# Side-chain replacements in a minibinder against a Strongyloidea BPTI/Kunitz inhibitor domain-containing protein

Target sequence: MLAGAAIILIITYLTYRLPIEPDEKKNKINLCDMPLDRGDSECDAPASGLKWYYDKEMDECYEYFYEGCGGGQNTFADDRSCQMRCIPADEVKCGANTKPRGTCTREKQHCPIGTFCSLGPMGAGICCDKKNEEEWTKELKPTCENGTLLTRKEWYGAAPQLGRNCSHRFCPENYKCIQTKHLAHCCLEH

Starting binder, 63 residues: NDELFYVMHLIFRQRPIFPDPAEAIEKKLEKMRDDLDEEDDEDAEEMKLIIDSMLDYLKGIKQ

Structure prediction before any mutation:
């Protein structure tokens, strides 16, 4: 009880202290609300490459191939920059950003039948549909039938390289992009 | 503290990681906590409270 209250106060305090917009810049438009624009290759010196964008429907950051010219303002050099700009650090959500079917706490983990309590940092939780979470987990942990799943090595472990859509061309050469219901992954071809 | 918030993203976004990241994240949080012990201000104490809460959360899900 006391620890939960202290956590809430600290999180609230930190969120009020976090600058959403730097004093030196006026941001007329929330970049996180802008649609993805991968640009084109119709300029004298295209500078193509992999970048990140915030997907509002999924409330998550994904990799895409920037075509090299033009493009939109919803674009980031890396995943960390995108997450830090567009996603609150204490945010908890159900799989595929589906609507929670209730709330819960660490102490009172009661949720409607067919859901379970997904806990967040303040001991507050949301009730997520079990079947949806199972399907979401399969999308987050894909397998390749005849090849090697592309992973990204991080200091905390290896993670699958996941994207939003194969049309975003985030898979490297020699990898086939496989589309699932909400996500996409890369499987090595021989 | 941008690093702490990034670690919170790793924990609560539930991204798929192989192997289980809990040990690596706990070590990171403990290091950050130790570094804050060298600072004598109120912001450092508040950050340590958040870190301790995160460590307790991770301990609770290991069982």
């Amino acid at each position: 009880m006391l620890a939960g209250a202290a956590i809430i106060l600290i999180i609230t305090y930190l969120t009020y202290r976090l600058p959403i917009e730097p004093d030196e810049k006026k941001n007329k438009i929330n970049l996180c609300d802008m649609p993805l624009d991968r640009g084109d290759s119709e300029c004298d010196a295209p500078a193509s490459g992999l970048k990140w964008y915030y997907d509002k429907e999924m409330d998550e950051c994904y990799e895409y191939f920037y075509e090299g010219c033009g493009g939109g303002q919803n674009t980031f050099a890396d995943d960390r920059s995108c997450q830090m700009r567009c996603i609150p650090a204490d945010e908890v959500k159900c799989g595929a950003n589906t609507k929670p079917r209730g709330t819960c706490t660490r102490e009172k983990q009661h949720c409607p039948i067919g859901t379970f309590c997904s806990l967040g940092p303040m001991g507050a939780g949301i009730c997520c549909d079990k079947k949806n979470e199972e399907e979401w987990t399969k999308e987050l942990k894909p397998t390749c039938e005849n090849g090697t799943l592309l992973t990204r090595k991080e200091w905390y472990g290896a993670a699958p390289q996941l994207g939003r859509n194969c049309s975003h061309r985030f898979c490297p050469e020699n990898y086939k992009c496989i589309q699932t219901k909400h996500l996409a992954h890369c499987c090595l071809e021989h | 503290n941008d690093e702490l918030f990034y670690v919170m993203h790793l924990i609560f976004r539930q991204r798929p990681i192989f192997p289980d990241p809990a040990e690596a994240i706990e070590k990171k949080l403990e290091k950050m906590r130790d570094d804050l012990d060298e600072e004598d201000d109120e912001d450092a104490e508040e950050m340590k409270l958040i870190i301790d809460s995160m460590l307790d959360y991770l301990k609770g899900i290991k069982q």

The site on this Kunitz-domain protein combined a helical patch around Arg80, Gln83 and Met84, an acidic loop carrying Asp90 and Glu91, the turn at Pro121, and an aromatic stretch at Trp155 and Tyr156. The binder's first helix made most of the contacts, with its second and third helices touching the flanks.

Nothing here was measured: the structures were predicted, and each effect came from comparing modelled interfaces. Every mutant was judged against the parent sequence, meaning the best design up to that point.

## The Arg80 patch and the Trp155 flank

Y6E was predicted to be harmless but brought no gain, so it was not kept. Binder Tyr6 had rested against target Arg80. The glutamate held that contact and hydrogen-bonded to Trp155, though it sat near the like-charged Glu154. Meanwhile, binder Glu3 lost its salt bridge to Arg80, and binder His9 lost its hydrogen bond to the Gln83 backbone. The gains and losses may have cancelled.

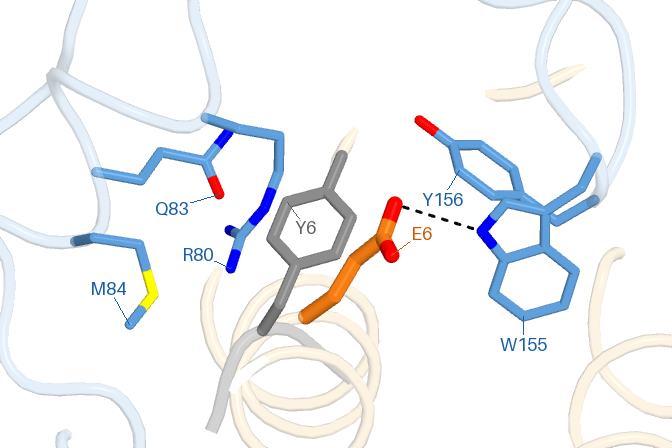
Y6E near target Arg80 and Trp155, with the old side chain in gray, the new one in orange and target residues in blue. Each close-up shows one of several predicted models, with close polar atoms joined by dashes; the text goes by what most predictions agree on, which may be fewer bonds.

With K28L, computed binding went down. Binder Lys28, in the second helix, had lain against target Trp155, and the mutant could not be placed reliably on the target. Lysine can offer an indole ring both a long hydrocarbon stem and a positive charge, and leucine's shorter, neutral side chain may have been a poor substitute.

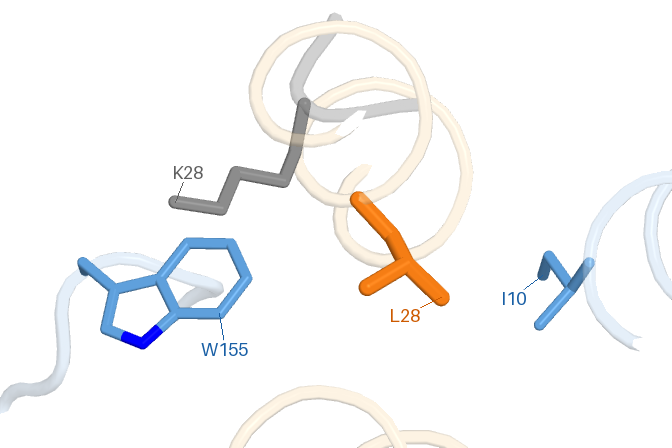
K28L with target Ile10 and Trp155.

Y6R+R15Y was disfavored by the calculation. In the parent sequence, binder Tyr6 touched target Arg80, while binder Arg15 formed salt bridges with Glu60 and Asp79 despite the nearby Arg152. The mutant had no dependable binding geometry. Putting an arginine beside Arg80 could have caused repulsion, and tyrosine could not form those salt bridges, but the two effects could not be separated.

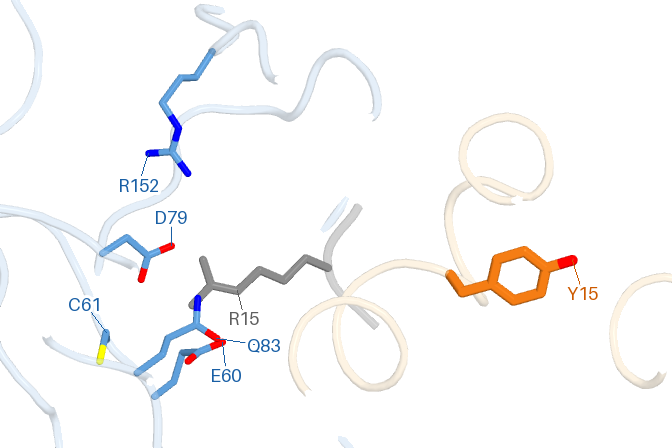
R15Y, laid onto the earlier design's pose, with target Glu60, Asp79 and Arg152.

## Around Leu119, Trp155 and Glu60

Y57V left computed binding about where it was and was dropped. Binder Tyr57, in the third helix, had leaned on target Leu119 and hydrogen-bonded to its backbone. Valine only grazed the Gly120–Pro121 turn and its surroundings, while binder Met8 picked up Pro121. The tyrosine's hydrogen bond therefore seemed dispensable.

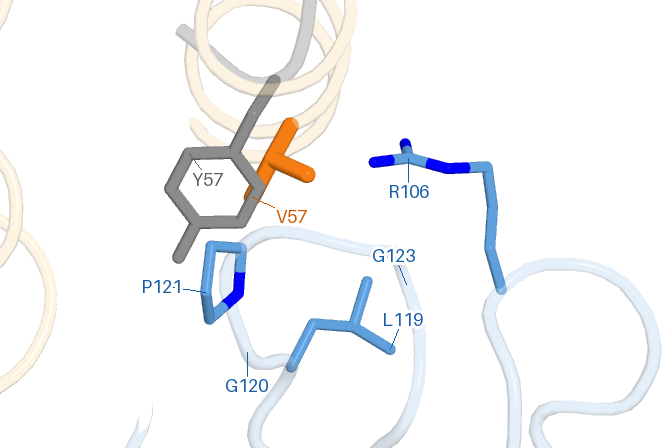
Y57V with target Leu119, Gly120 and Pro121.

K28E was predicted to destabilize the complex. As with leucine, replacing the binder lysine that lay on target Trp155 left no trustworthy pose. Since a neutral and an acidic replacement both failed, the likely common cause was the loss of lysine's reach or positive charge beside the ring.

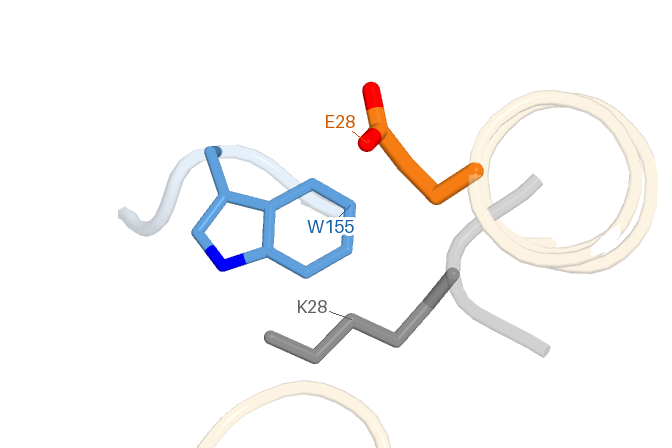
K28E with target Trp155.

The calculation neither favored nor disfavored R15H+S53G, and the parent sequence stayed. Binder Arg15 gave up its salt bridges to target Glu60 and Asp79, and binder Ser53 gave up a faint contact with Pro121. Neither new residue touched the target consistently, and the binder shifted. Those salt bridges apparently added little overall, perhaps because repulsion from target Arg152 offset them.

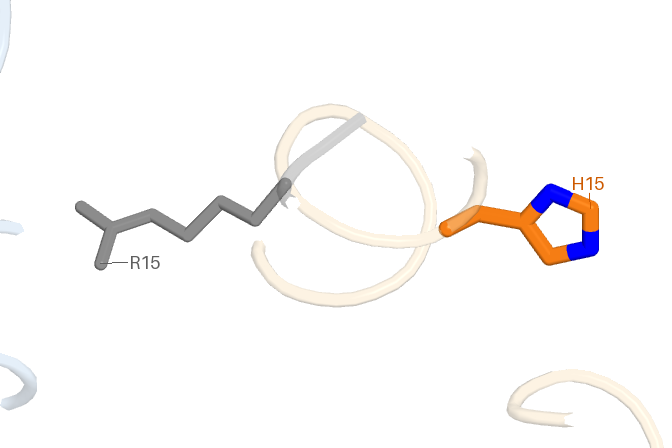
R15H, with the old binder laid onto the new pose and no target residue near enough to draw.

## The Gln83 helix and Tyr156

The Y6L mutant was predicted to bind worse. Where binder Tyr6 had packed against target Arg80, leucine only brushed Arg80 and Trp155. Binder His9 also lost its Met84 contact and its hydrogen bond to the Gln83 backbone. Glutamate had been tolerated here despite losing that same bond, so the position plausibly needed a side chain able to engage these neighbors, through either a broad ring or a polar tip.

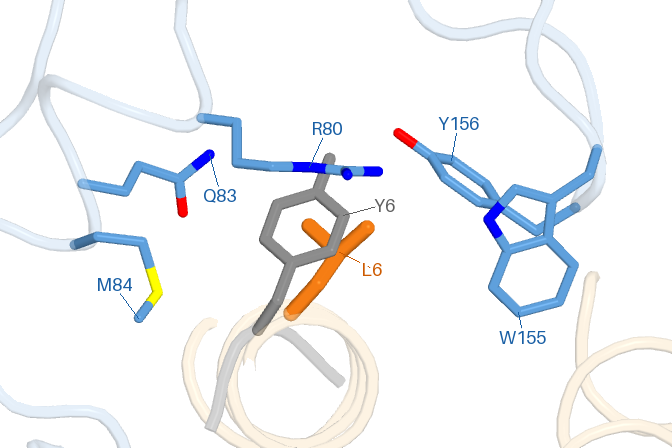
Y6L with target Arg80, Gln83, Met84 and Trp155.

H9W was predicted to be harmful. Binder His9 had nestled among target Gln83, Met84, Ile87 and Ala89, hydrogen-bonding to the backbones of Gln83 and Ile87. Tryptophan touched Asp79 and Gln83 instead and hydrogen-bonded to the latter, with the whole binder displaced. The indole was probably too large for a niche suited to a small ring with two polar nitrogens.

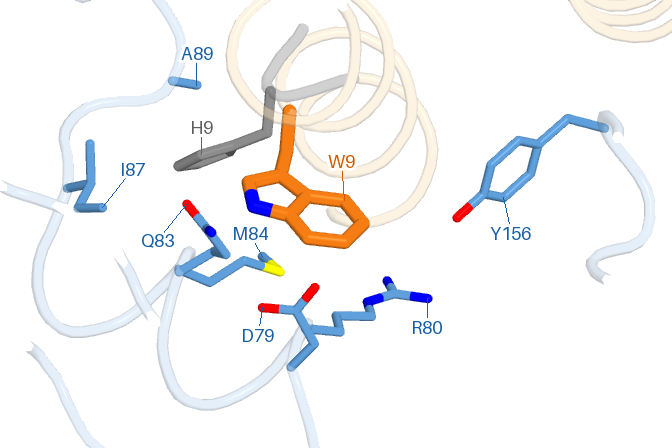
H9W with target Asp79, Gln83, Met84, Ile87 and Ala89.

A24L made no real difference to predicted binding and was set aside. In the binder's second helix, both alanine and leucine packed against target Tyr156. There was evidently room for the larger side chain, but it found no new partner.

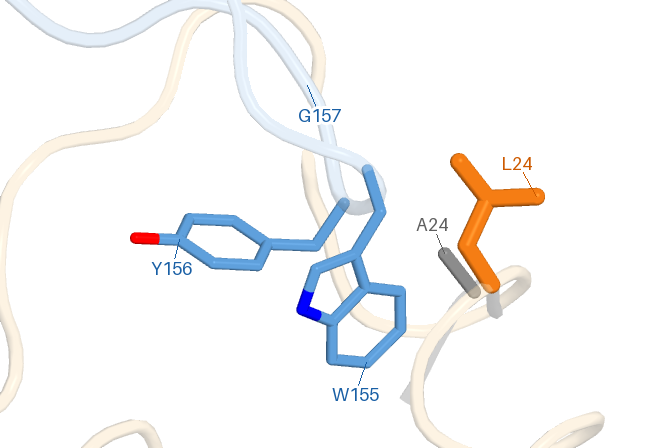
A24L with target Trp155, Tyr156 and Gly157.

## The loop from Ala89 to Glu91

F12L was predicted to stabilize the complex by a wide margin and became the parent sequence. Binder Phe12 had sat on target Gly120 and Pro121. Leucine kept Pro121 and also packed against Asp90 and Glu91, spanning two stretches of the target. Elsewhere, binder Ile17 gained a contact with Lys141 and binder Pro21 with Tyr156. A compact, branched side chain may have fitted between the loops better than a flat ring, letting the rest of the binder settle.

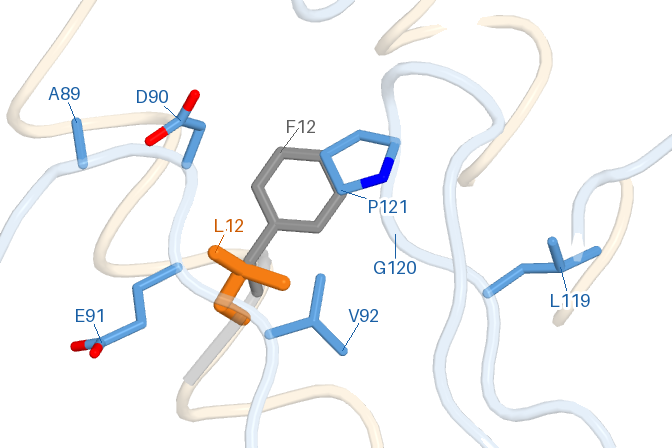
F12L with target Asp90, Glu91, Gly120 and Pro121.

On this new background, F5L was predicted to be harmless, with no benefit to carry forward. Leucine at binder position 5 covered target Met84 and Ala89 just as phenylalanine had. This patch seemed content with a hydrophobic group, aromatic or not.

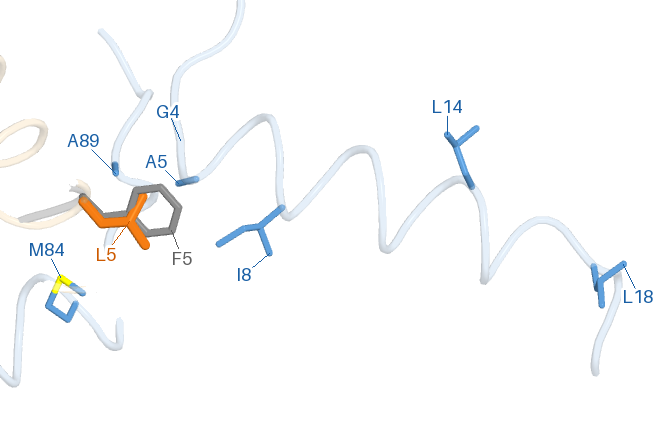
F5L with target Met84 and Ala89.

## The Leu140 helix and the Pro121 turn

Computed binding held steady with I17V, so isoleucine stayed. Binder Ile17 had touched target Lys141, and valine touched both Lys141 and Leu140. Removing a carbon preserved the branched, nonpolar character, which was presumably enough against a leucine and a lysine stem.

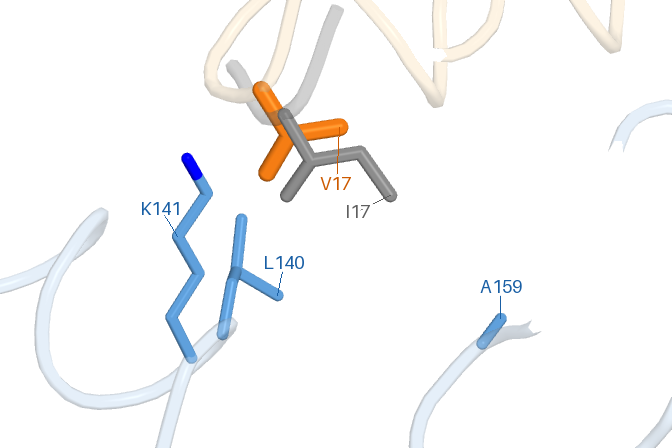
I17V with target Leu140 and Lys141.

P16N+Y57N was predicted to bind worse than the parent sequence. Binder Pro16 had packed on target Leu140, whereas Asn16 hydrogen-bonded to its backbone and also touched Lys141. Asn57 traded the tyrosine's packing on Gly120 and Pro121, and its bond to Leu119, for hydrogen bonds to Arg106 and the Gly120 and Pro121 backbones. The binder shifted, and its Ile17 came off Lys141. The new bonds may not have repaid the cost of stripping water from polar groups, though neither replacement could be blamed alone.

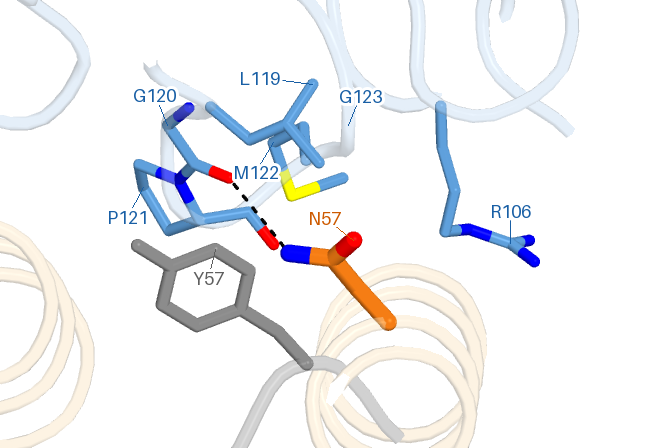
Y57N with target Arg106, Leu119, Gly120 and Pro121.

Computed binding fell sharply with Y6V+P16M. Binder Val6 still touched target Arg80, but Met16 abandoned the proline's contact with Leu140 and merely skimmed Thr137. The binder also lost the salt bridge from Glu3 to Arg80 and the bond from His9 to the Gln83 backbone. Both had gone in Y6E without penalty, so they did not readily explain a drop this large. Valine's poor helix propensity or the loss of proline's rigidity might have contributed.

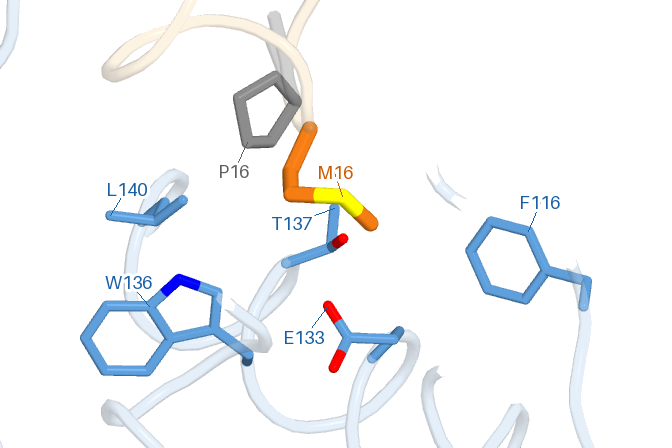
P16M with target Trp136, Thr137 and Leu140.

M8Y+I17S was disfavored by the calculation. Binder Met8 had contacted target Ala89, Asp90 and Met122, and tyrosine exchanged Asp90 for Pro121. Ser17 touched Leu140 and Lys141, as valine had, but offered less nonpolar surface. Binder Asp2 lost Met84, and His9 again lost its bond to Gln83. Either the rigid ring or the small polar serine could have been responsible.

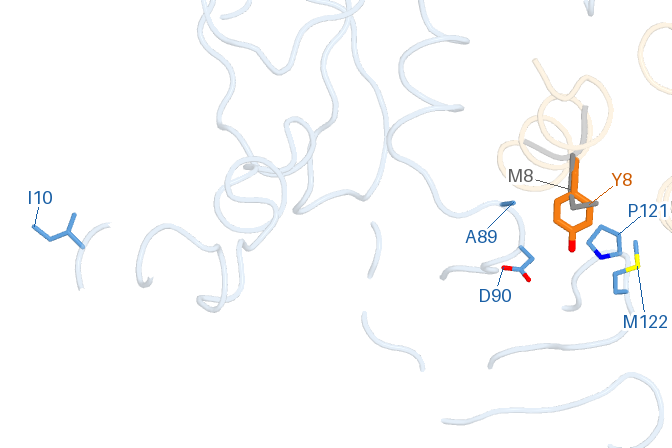
M8Y with target Ala89, Asp90, Pro121 and Met122.

## Leu119 and the strand beyond Tyr156

R15A+P21H was predicted to be helpful, and both replacements were kept. In the parent sequence, binder Arg15 hydrogen-bonded to target Ser118 and the backbones of Lys93 and Leu119, whereas alanine made no lasting contact. Binder Pro21 had touched only Tyr156. Histidine added Gly157, Ala159 and a hydrogen bond to the Ala158 backbone. Binder Ile17 also gained Leu140 and a backbone hydrogen bond with Lys141, while Pro16 left Leu140 and Tyr57 lost its bond to Leu119. The histidine's grip on the strand was a plausible source of the gain, but neither replacement was tested alone.

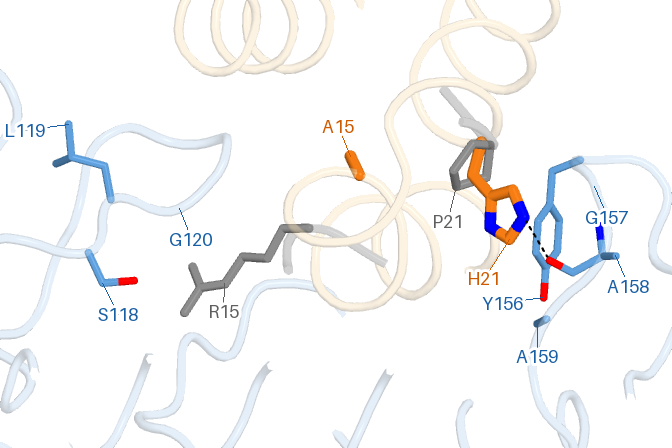
P21H and R15A with target Ser118, Leu119, Tyr156, Gly157, Ala158 and Ala159.

## What this target wanted from a binder

The best design carried F12L+R15A+P21H and was predicted to bind far better than the starting binder, with a confidently modelled interface.

Final sequence: NDELFYVMHLILRQAPIFPDHAEAIEKKLEKMRDDLDEEDDEDAEEMKLIIDSMLDYLKGIKQ

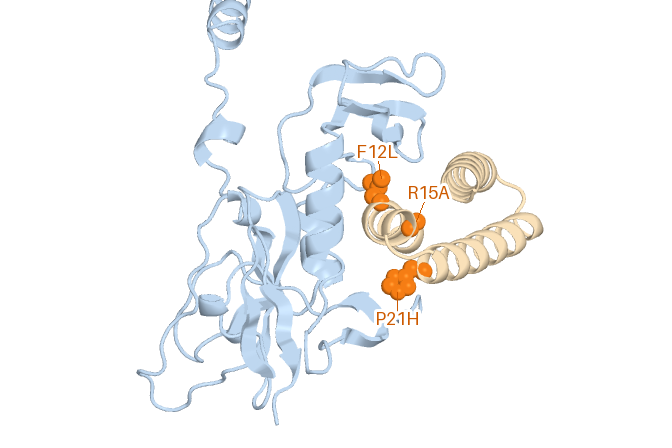
The whole final complex, with the target in pale blue, the binder in pale orange and side chains that differ from the start as orange spheres.

The predictions most clearly favored leucine over phenylalanine at binder position 12, between target Asp90 and Pro121. They also favored keeping His9 against the Gln83 and Ile87 backbones, and Lys28 on Trp155. At binder position 6, beside target Arg80, tyrosine or glutamate served. Histidine at position 21, along the target strand at Ala158, was favored together with alanine at 15, a position where arginine's polar contacts appeared expendable.

Other binder positions were more forgiving in the models. Position 5 accepted phenylalanine or leucine against target Met84, position 17 took isoleucine or valine near Lys141, position 24 took alanine or leucine against Tyr156, and position 57 tolerated valine.

The calculation argued against tryptophan at binder position 9, leucine at 6, and leucine or glutamate at 28. It also disfavored arginine or valine at 6, asparagine or methionine at 16, tyrosine at 8 or 15, serine at 17 and asparagine at 57, though these appeared only in pairs. Overall, the predictions favored side chains that fitted the target's loops and exposed backbone closely, while extra bulk or extra hydrogen bonds alone did not ensure a gain.